# Reshaping a nanobody against an IreB family protein

A leucine on a helix of the target, a bacterial IreB family regulatory phosphoprotein, sits among a cluster of aromatic side chains from a designed nanobody. It marks one of two largely hydrophobic patches under this binder.

Target sequence: MLSSAASDVYNRQDVRDVLNNVYRTLDERGYNAVNQIVGYLLSGDPAYIPRQNEARNQIRHIDRDVIMEELVSYYLKEQNK

Starting nanobody: QVQLQESGGGLVQAGGSLRLSCAASAALSSLLFVGWYRQAPGKERAAAAAAFPGGYIWAADSVKGRFTISRDNAKNTVYLQMNSLKPEDTAVYYCAAIGLSPSLPRYWGQGTQVTVSS

Predicted starting complex, target first:
């Protein structure tokens, strides 16, 4: 698989920053933010994420598997506390 | 390797109900989610509903209020209760899961046909 430029430029902190911006944007616009993010991750449909605050652009540049990996890693770390 | 086995599909009249089951060969707590995708004739496979550890439930807008997903942790089984079925719900329904680990291993069942007649 060829490396994409978007996946090459993002790290864990960048993923977290994008997710925070997406969450804030969804919340500001009155969405159930978790429902929309999960819908995006399960379906790949960018319409789940609004365009405002660059939210759709930002999340689309990160491979969904990278986002899920970060979320799972964070969850497993918290479970071991 | 987690195996997923679907059951409960079949033919039903519009307005009717069906209950799909997905039995997993591993504890449901070892999975990020167990859920259902469906593929209607001529269409791409689409997510319908998913159950997560801790009780979070997700459902696509097209099935909210009609489909209910639930878990039986003792039986390692996830159920999809489908009510008020419509002809557009006709599809092959696939059980799907992702393992709760950073490698995100993906598992799929073989599919079960649901046909809703008018």
């Amino acid at each position: 698989m060829l490396s994409s430029a978007a996946s090459d430029v993002y790290n864990r902190q960048d993923v977290r920053d994008v997710l925070n911006n997406v969450y804030r944007t969804l919340d500001e616009r009155g969405y159930n933010a978790v429902n929309q993010i999960v819908g995006y991750l399960l379906s790949g449909d960018p319409a789940y994420i609004p365009r405002q605050n660059e939210a759709r652009n930002q999340i689309r540049h990160i491979d969904r598997d990278v986002i899920m990996e970060e979320l799972v890693s964070y969850y497993l770390k918290e479970q071991n506390k | 390797q987690v195996q997923l086995q679907e059951s409960g599909g079949g033919l039903v009249q519009a307005g009717g109900s069906l209950r799909l089951s997905c039995a997993a060969s591993a504890a449901l707590s070892s999975l990020l989610f167990v859920g259902w995708y469906r593929q209607a004739p001529g269409k791409e496979r689409a997510a319908a509903a998913a159950a997560f550890p801790g009780g979070y439930i997700w459902a696509a807008d097209s099935v909210k209020g009609r489909f209910t997903i639930s878990r039986d942790n003792a039986k390692n089984t996830v159920y999809l209760q489908m009510n008020s079925l419509k002809p557009e719900d006709t599809a092959v329904y696939y059980c799907a899961a992702i393992g709760l680990s950073p490698s995100l291993p993906r598992y799929w069942g073989q599919g079960t046909q649901v046909t809703v007649s008018s």

The structures and outcomes here are model predictions, with no experiments behind them. Numbering runs sequentially along each chain and follows no antibody scheme.

That leucine is target Leu42. Binder Phe33, Ala47 and Trp58 surround it, and binder Tyr37 hydrogen-bonds to its backbone. The second patch runs from target Asp65 to Leu76 and meets mainly the nanobody's third binding loop, CDR3. Each variant is built on, and compared with, the current lead: the best design so far.

## L32I + Y56I + S101Q + R106S

What happens when all three binding loops change at once? The result is a large predicted loss, and the starting design remains the lead.

The variant cannot be placed reliably on the target. It gives up the Tyr56 ring that covers target Val34 and Val38, and the Arg106 charge that pairs with target Asp65. Either could matter, but their effects cannot be separated from the other changes.

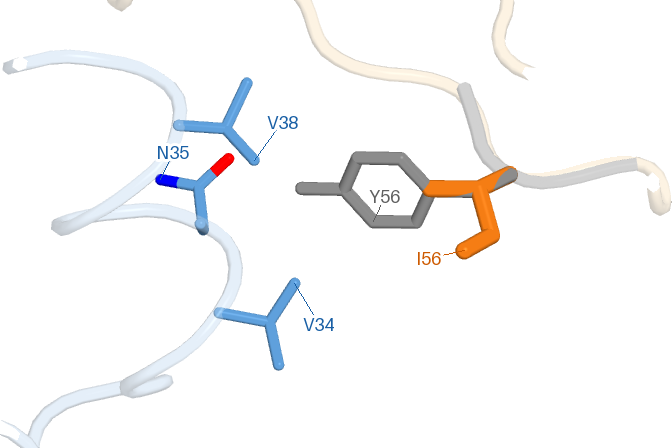
Y56I overlaid on the lead's pose near target Val34, Asn35 and Val38, with the old side chain gray, the new one orange and target residues blue. Dashes in these pictures mark polar contacts in a single prediction; a bond that most other predictions lack is treated as absent in the text.

## P53V + P102L

How do aliphatic side chains fare in place of two prolines? They bring a large predicted gain, and this variant becomes the current lead.

Binder Pro53 has no steady partner, whereas Val53 reaches target Tyr75. In CDR3, Pro102 rests against target Leu76, while Leu102 lies against target Val72 and Ser73. Binder Phe52 also picks up target Leu42. More buried hydrophobic surface and freer loop backbones are plausible reasons, though neither change is tested alone.

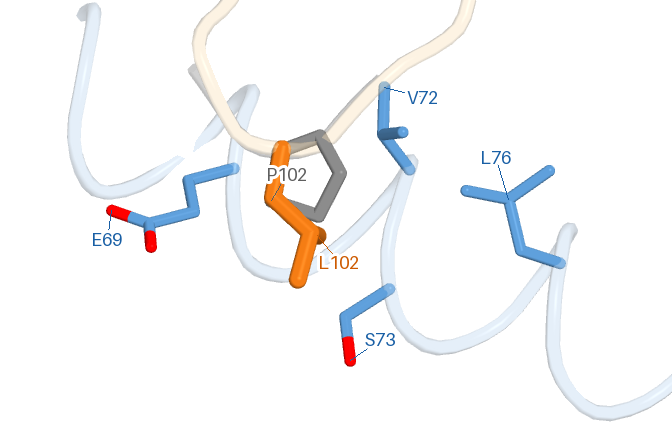
P102L beside target Glu69, Val72, Ser73 and Leu76.

## L32W + G99T

What does extra bulk in CDR1 and CDR3 do? It is predicted to be strongly deleterious, so neither change is kept.

Binder Leu32 touches target Val72, and Trp32 extends that reach to Met68, Leu71 and Tyr75. Position 99 has no stable contact before or after. Meanwhile, binder Ile98 loses target Met68, and binder Leu100 and Leu102 lose target Val72. The new contacts may come at the price of displacing CDR3.

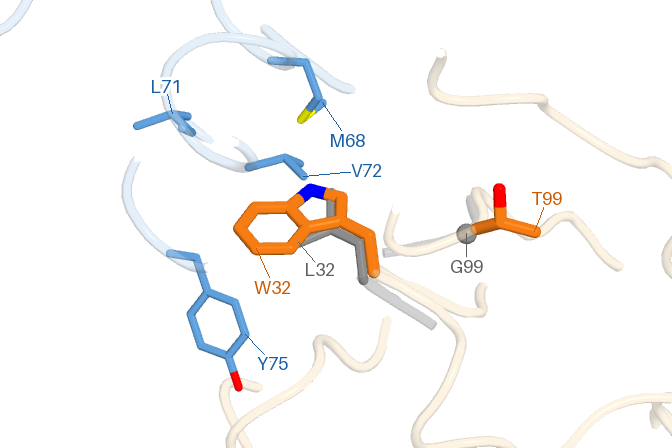
L32W + G99T with target Met68, Leu71, Val72 and Tyr75.

## A50I + W58L + A59Q + L102H

What if CDR2 trades its tryptophan for leucine, two alanines grow and CDR3 takes a histidine? This variant is expected to be a much weaker binder and is set aside.

No dependable binding mode emerges. In the lead, Trp58 spreads across target Asn35, Val38, Gly39, Leu42 and Tyr48, and hydrogen-bonds to the Asn35 backbone. Leucine has neither the broad ring nor its hydrogen-bond donor, which probably contributes to the loss.

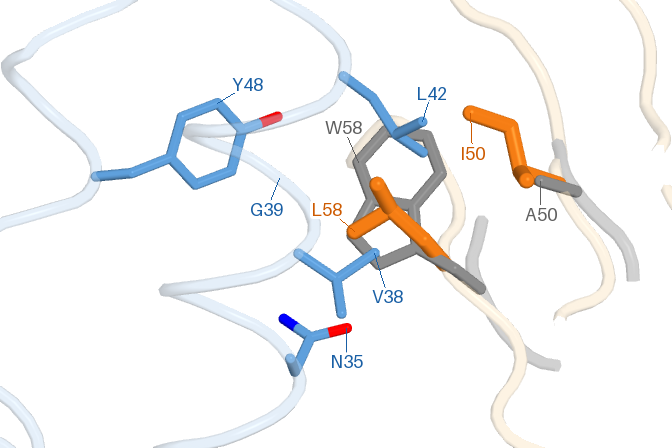
W58L + A50I overlaid on the lead's pose, with target Asn35, Val38, Leu42 and Tyr48.

## I98T + L100F + L102P + L104R

How does CDR3 respond to replacing its aliphatic residues? The predicted loss is large, and the lead stands.

In the lead, these side chains line the target helix from Asp65 to Leu76. Arg104 might seem suited to the target's acidic Asp65 and Glu69, but the leucine it replaces also covers nonpolar Met68 and Val72. With no reliable complex for the variant, the cause remains open.

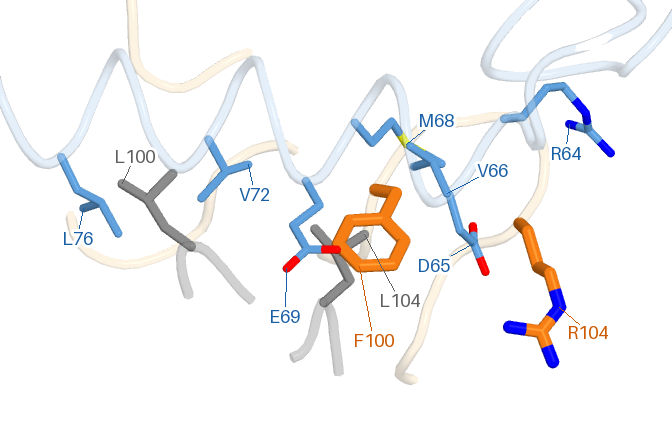
L104R + L100F overlaid on the lead's pose, with target Asp65, Met68, Glu69, Val72 and Leu76.

## F52G + Y56R + I98L + R106L

What follows from replacing two CDR2 rings and adding leucines to CDR3? The combination is predicted to be highly deleterious and is dropped.

The variant's position on the target is uncertain. Binder Phe52 and Tyr56 together shield target Val34, Val38 and Leu42, a job that glycine and arginine probably do poorly. Leucine at 106 also cannot form the salt bridge to target Asp65.

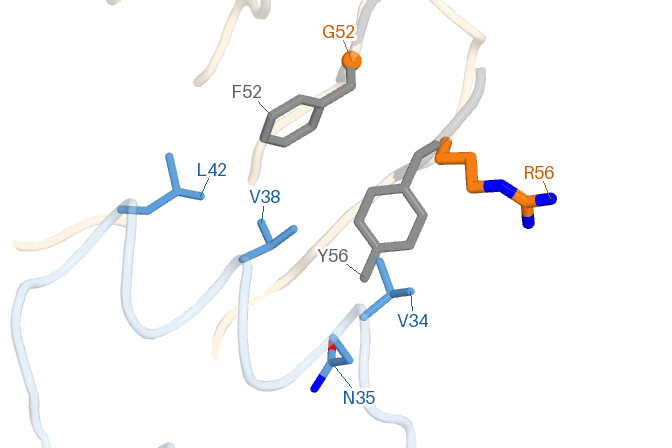
Y56R + F52G overlaid on the lead's pose, with target Val34, Asn35, Val38 and Leu42.

## F33V + F52L + Y56S + S101M

Do smaller side chains suit three aromatic positions, alongside a methionine in CDR3? A large predicted loss leaves the lead unchanged.

Binder Val33 and Leu52 no longer reach target Leu42, although Leu52 keeps target Val38. Ser56 only grazes target Val34, losing the tyrosine's contact with Val38 and its hydrogen bond to the Asn35 backbone. Met101 stays peripheral, and binder Ile98 loses target Met68. Thinner coverage of the hydrophobic surface is the likely explanation.

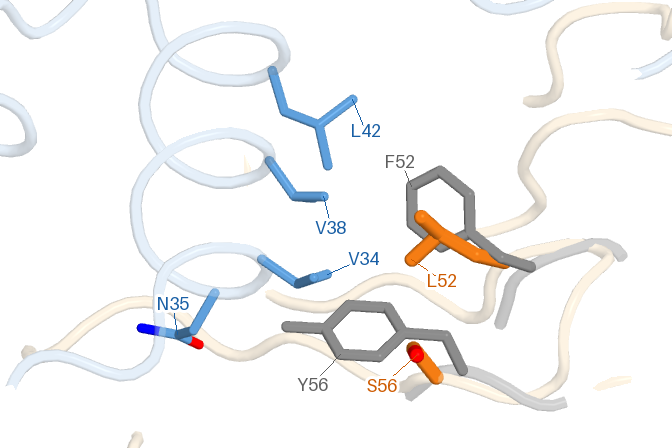
Y56S + F52L with target Val34, Asn35, Val38 and Leu42.

## L32M + A50Y + I98D + S101I

What comes of mixing new hydrophobic side chains with an aspartate? The variant is expected to bind much more weakly and is not retained.

It has no trustworthy modelled placement. Asp98 puts a charge where isoleucine meets target Met68, and burying a charge is usually costly. Tyr50 may also crowd target Leu42, which the original alanine only brushes.

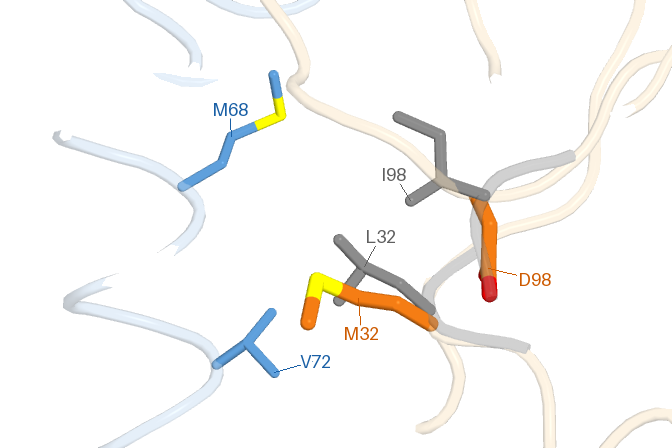
L32M + I98D overlaid on the lead's pose, with target Met68 and Val72.

## W58N + A59N

How do neighbouring asparagines fare in CDR2? They produce a large predicted loss, so the lead holds.

The model finds no convincing complex. Binder Ala59 only skims target Asn35, making the removal of Trp58 the likelier cause. Asparagine can donate a hydrogen bond, but it cannot match an indole's coverage of target Val38, Gly39, Leu42 and Tyr48.

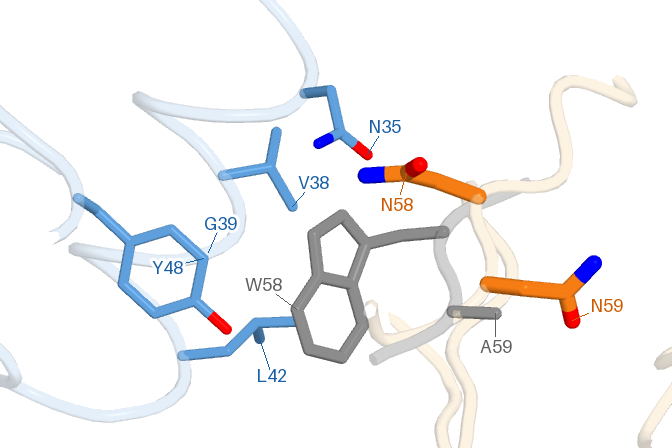
W58N + A59N overlaid on the lead's pose, with target Asn35, Val38, Gly39, Leu42 and Tyr48.

## Y56T + W58P + L100A + L104Q

What if residues facing both patches change together? This is predicted to be strongly deleterious, and nothing carries forward.

No clear docking arrangement remains. CDR2 loses two rings, while CDR3 swaps the leucine touching target Val72, Tyr75 and Leu76 for a short alanine, and another leucine for polar glutamine. Both patches probably lose nonpolar cover.

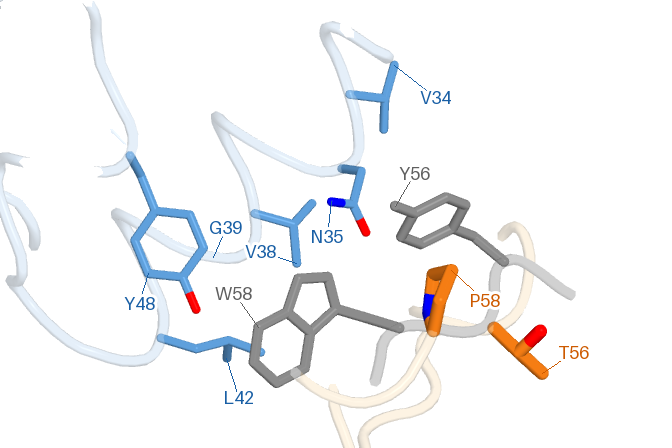
W58P + Y56T overlaid on the lead's pose, with target Val34, Asn35, Val38, Leu42 and Tyr48.

## Y56P + L100Q + L102Y + L104V

How does a CDR2 proline combine with replacements for the CDR3 leucines? The outcome is a large predicted loss, and the lead stays.

The variant's contacts cannot be read reliably. Proline removes the ring over target Val34 and Val38 and may bend the loop. The CDR3 changes alter both shape and polarity around target Val72, so several causes are possible.

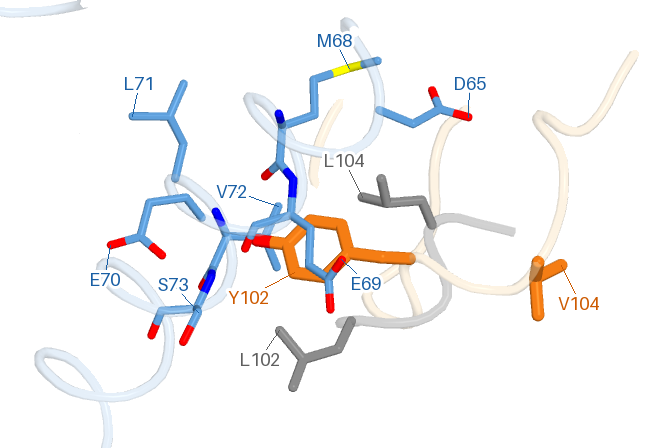
L102Y + L104V overlaid on the lead's pose, with target Asp65, Met68, Glu69, Val72 and Ser73.

## I98V + L100I + L104W + R106E

What do resized CDR3 side chains and a charge reversal do? They are expected to make a far weaker binder and are discarded.

The bound geometry is unresolved. Glu106 replaces the salt-bridge partner of target Asp65 with a potentially repulsive charge. Trp104 may also be too bulky for the leucine's place beside target Met68 and Glu69.

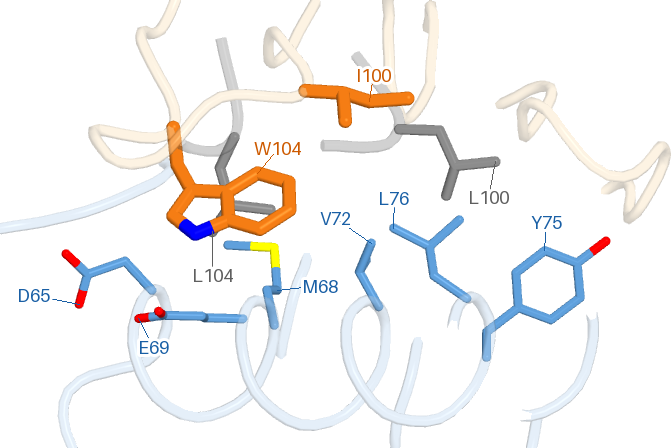
L104W + L100I with target Asp65, Met68, Glu69, Val72, Tyr75 and Leu76.

## I57L + I98V + L104I + P105K

What about three aliphatic swaps and a lysine for a proline? The set is predicted to be beneficial, and it becomes the current lead.

Ile104 keeps target Asp65, Met68 and Glu69 but loses Val72, and Val98 no longer holds target Met68. Binder positions 57 and 105 have no lasting contact in either design.

Elsewhere, binder Tyr37 now presses against target Leu42, and binder Lys64 hydrogen-bonds to target Asn35 as Tyr56 loses its bond to that residue's backbone. Binder Arg106 also comes near the like charge of target Arg64. The nanobody may settle a little differently, but these mixed contacts do not clearly explain the gain.

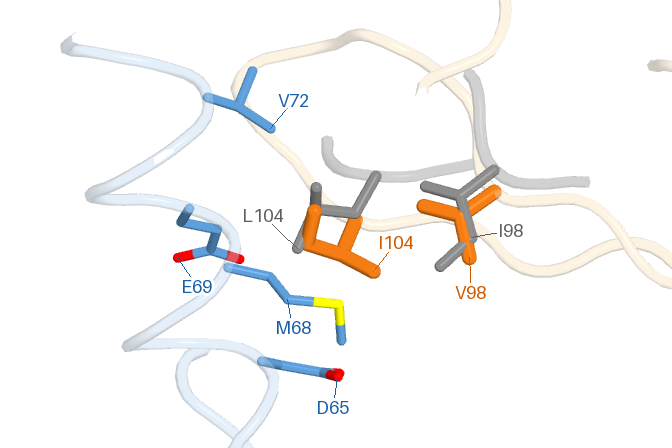
L104I + I98V with target Asp65, Met68, Glu69 and Val72.

## V53Y + I104Y

Do tyrosines suit two aliphatic contact positions? They give a large predicted loss and are not adopted.

In the lead, Val53 meets target Tyr75, and Ile104 sits against target Asp65, Met68 and Glu69. The variant has no well-defined placement, perhaps because one or both rings need more room than these sites offer.

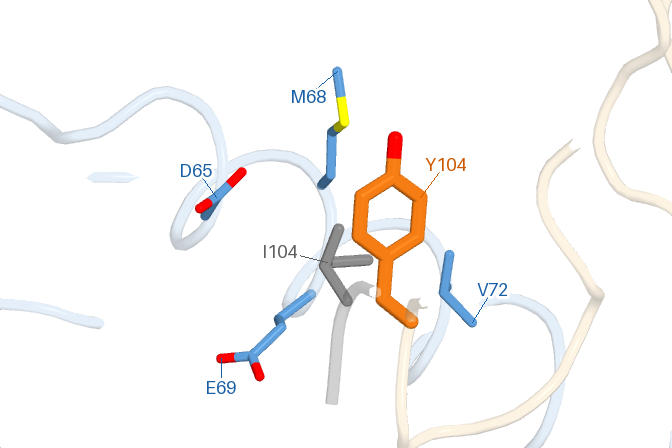
I104Y with target Asp65, Met68, Glu69 and Val72.

## S101T + L102A + I104L + R106K

How do three conservative CDR3 changes fare alongside an alanine? Together they are predicted to be strongly deleterious, leaving the lead in place.

Binder Leu102, which now contacts target Ser73 and Leu76, becomes an alanine that merely grazes target Glu69. Leu104 trades target Asp65 for Val72, and Thr101 remains marginal. Lys106 preserves the salt bridge and adds contact with target Leu2, including a backbone hydrogen bond. Shortening position 102 is the most plausible cause, though it is not isolated.

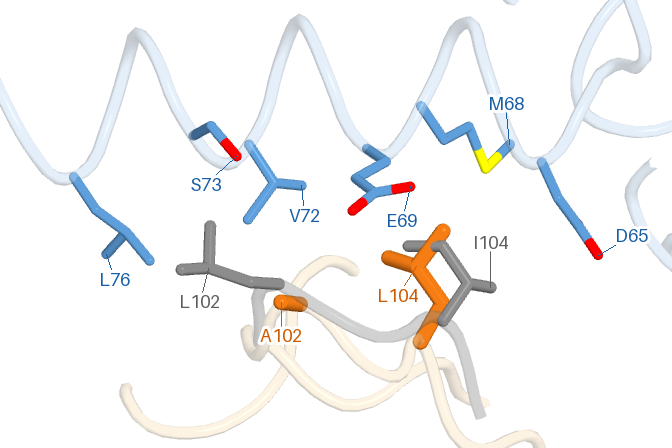
I104L + L102A with target Asp65, Met68, Glu69, Val72, Ser73 and Leu76.

## L100V + I104V

What does trimming one carbon from each of two CDR3 side chains do? The variant is expected to be a much weaker binder, so the lead is retained.

Val100 keeps target Tyr75 and Leu76 but loses Val72. Val104 keeps target Met68 and Glu69 but loses Asp65. Both side chains remain hydrophobic, which suggests that reach and shape matter along this helix.

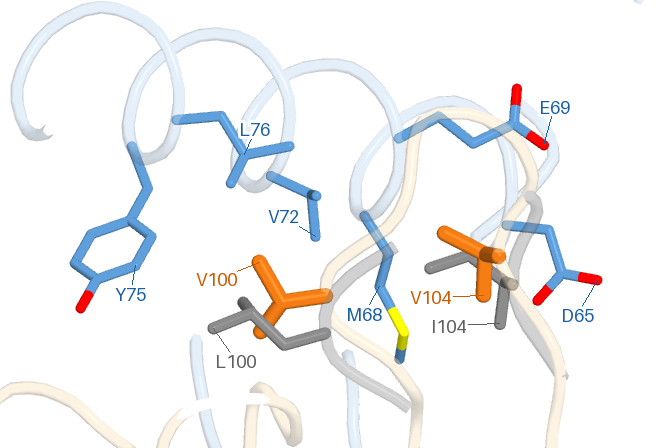
I104V + L100V with target Asp65, Met68, Glu69, Val72, Tyr75 and Leu76.

## The resulting design

The best design carries P53V + I57L + I98V + P102L + L104I + P105K. It represents a large predicted gain over the start, and its interface is modelled with confidence.

Final nanobody: QVQLQESGGGLVQAGGSLRLSCAASAALSSLLFVGWYRQAPGKERAAAAAAFVGGYLWAADSVKGRFTISRDNAKNTVYLQMNSLKPEDTAVYYCAAVGLSLSIKRYWGQGTQVTVSS

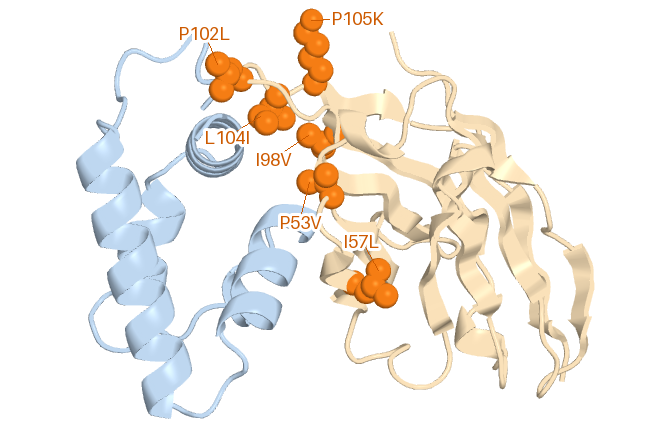
The whole final complex, with the target pale blue, the binder pale orange and the side chains that differ from the start as orange spheres.

## What this target wants from a binder

Around target Val38 and Leu42, the predictions favor broad aromatic coverage from binder Phe33, Phe52, Tyr56 and Trp58. Hydrogen bonds accompany it, from binder Tyr37 to the target's Leu42 backbone and from binder Trp58 and Lys64 to target Asn35.

Along the target helix from Asp65 to Leu76, they favor aliphatic side chains of the right reach: leucine at binder positions 32, 100 and 102, valine at 53, and isoleucine or leucine at 104. A positive charge at binder 106, arginine in every lead, pairs with target Asp65.

The predictions disfavor shrinking the aromatic residues, shortening the side chains at 100, 102 and 104 or making them polar, removing the positive charge at 106, and placing large rings at 32, 53 or 104. Because every variant combines changes, these preferences are inferences from the overall pattern, which points to rings over the Leu42 patch and closely fitted aliphatic side chains along the Val72 helix.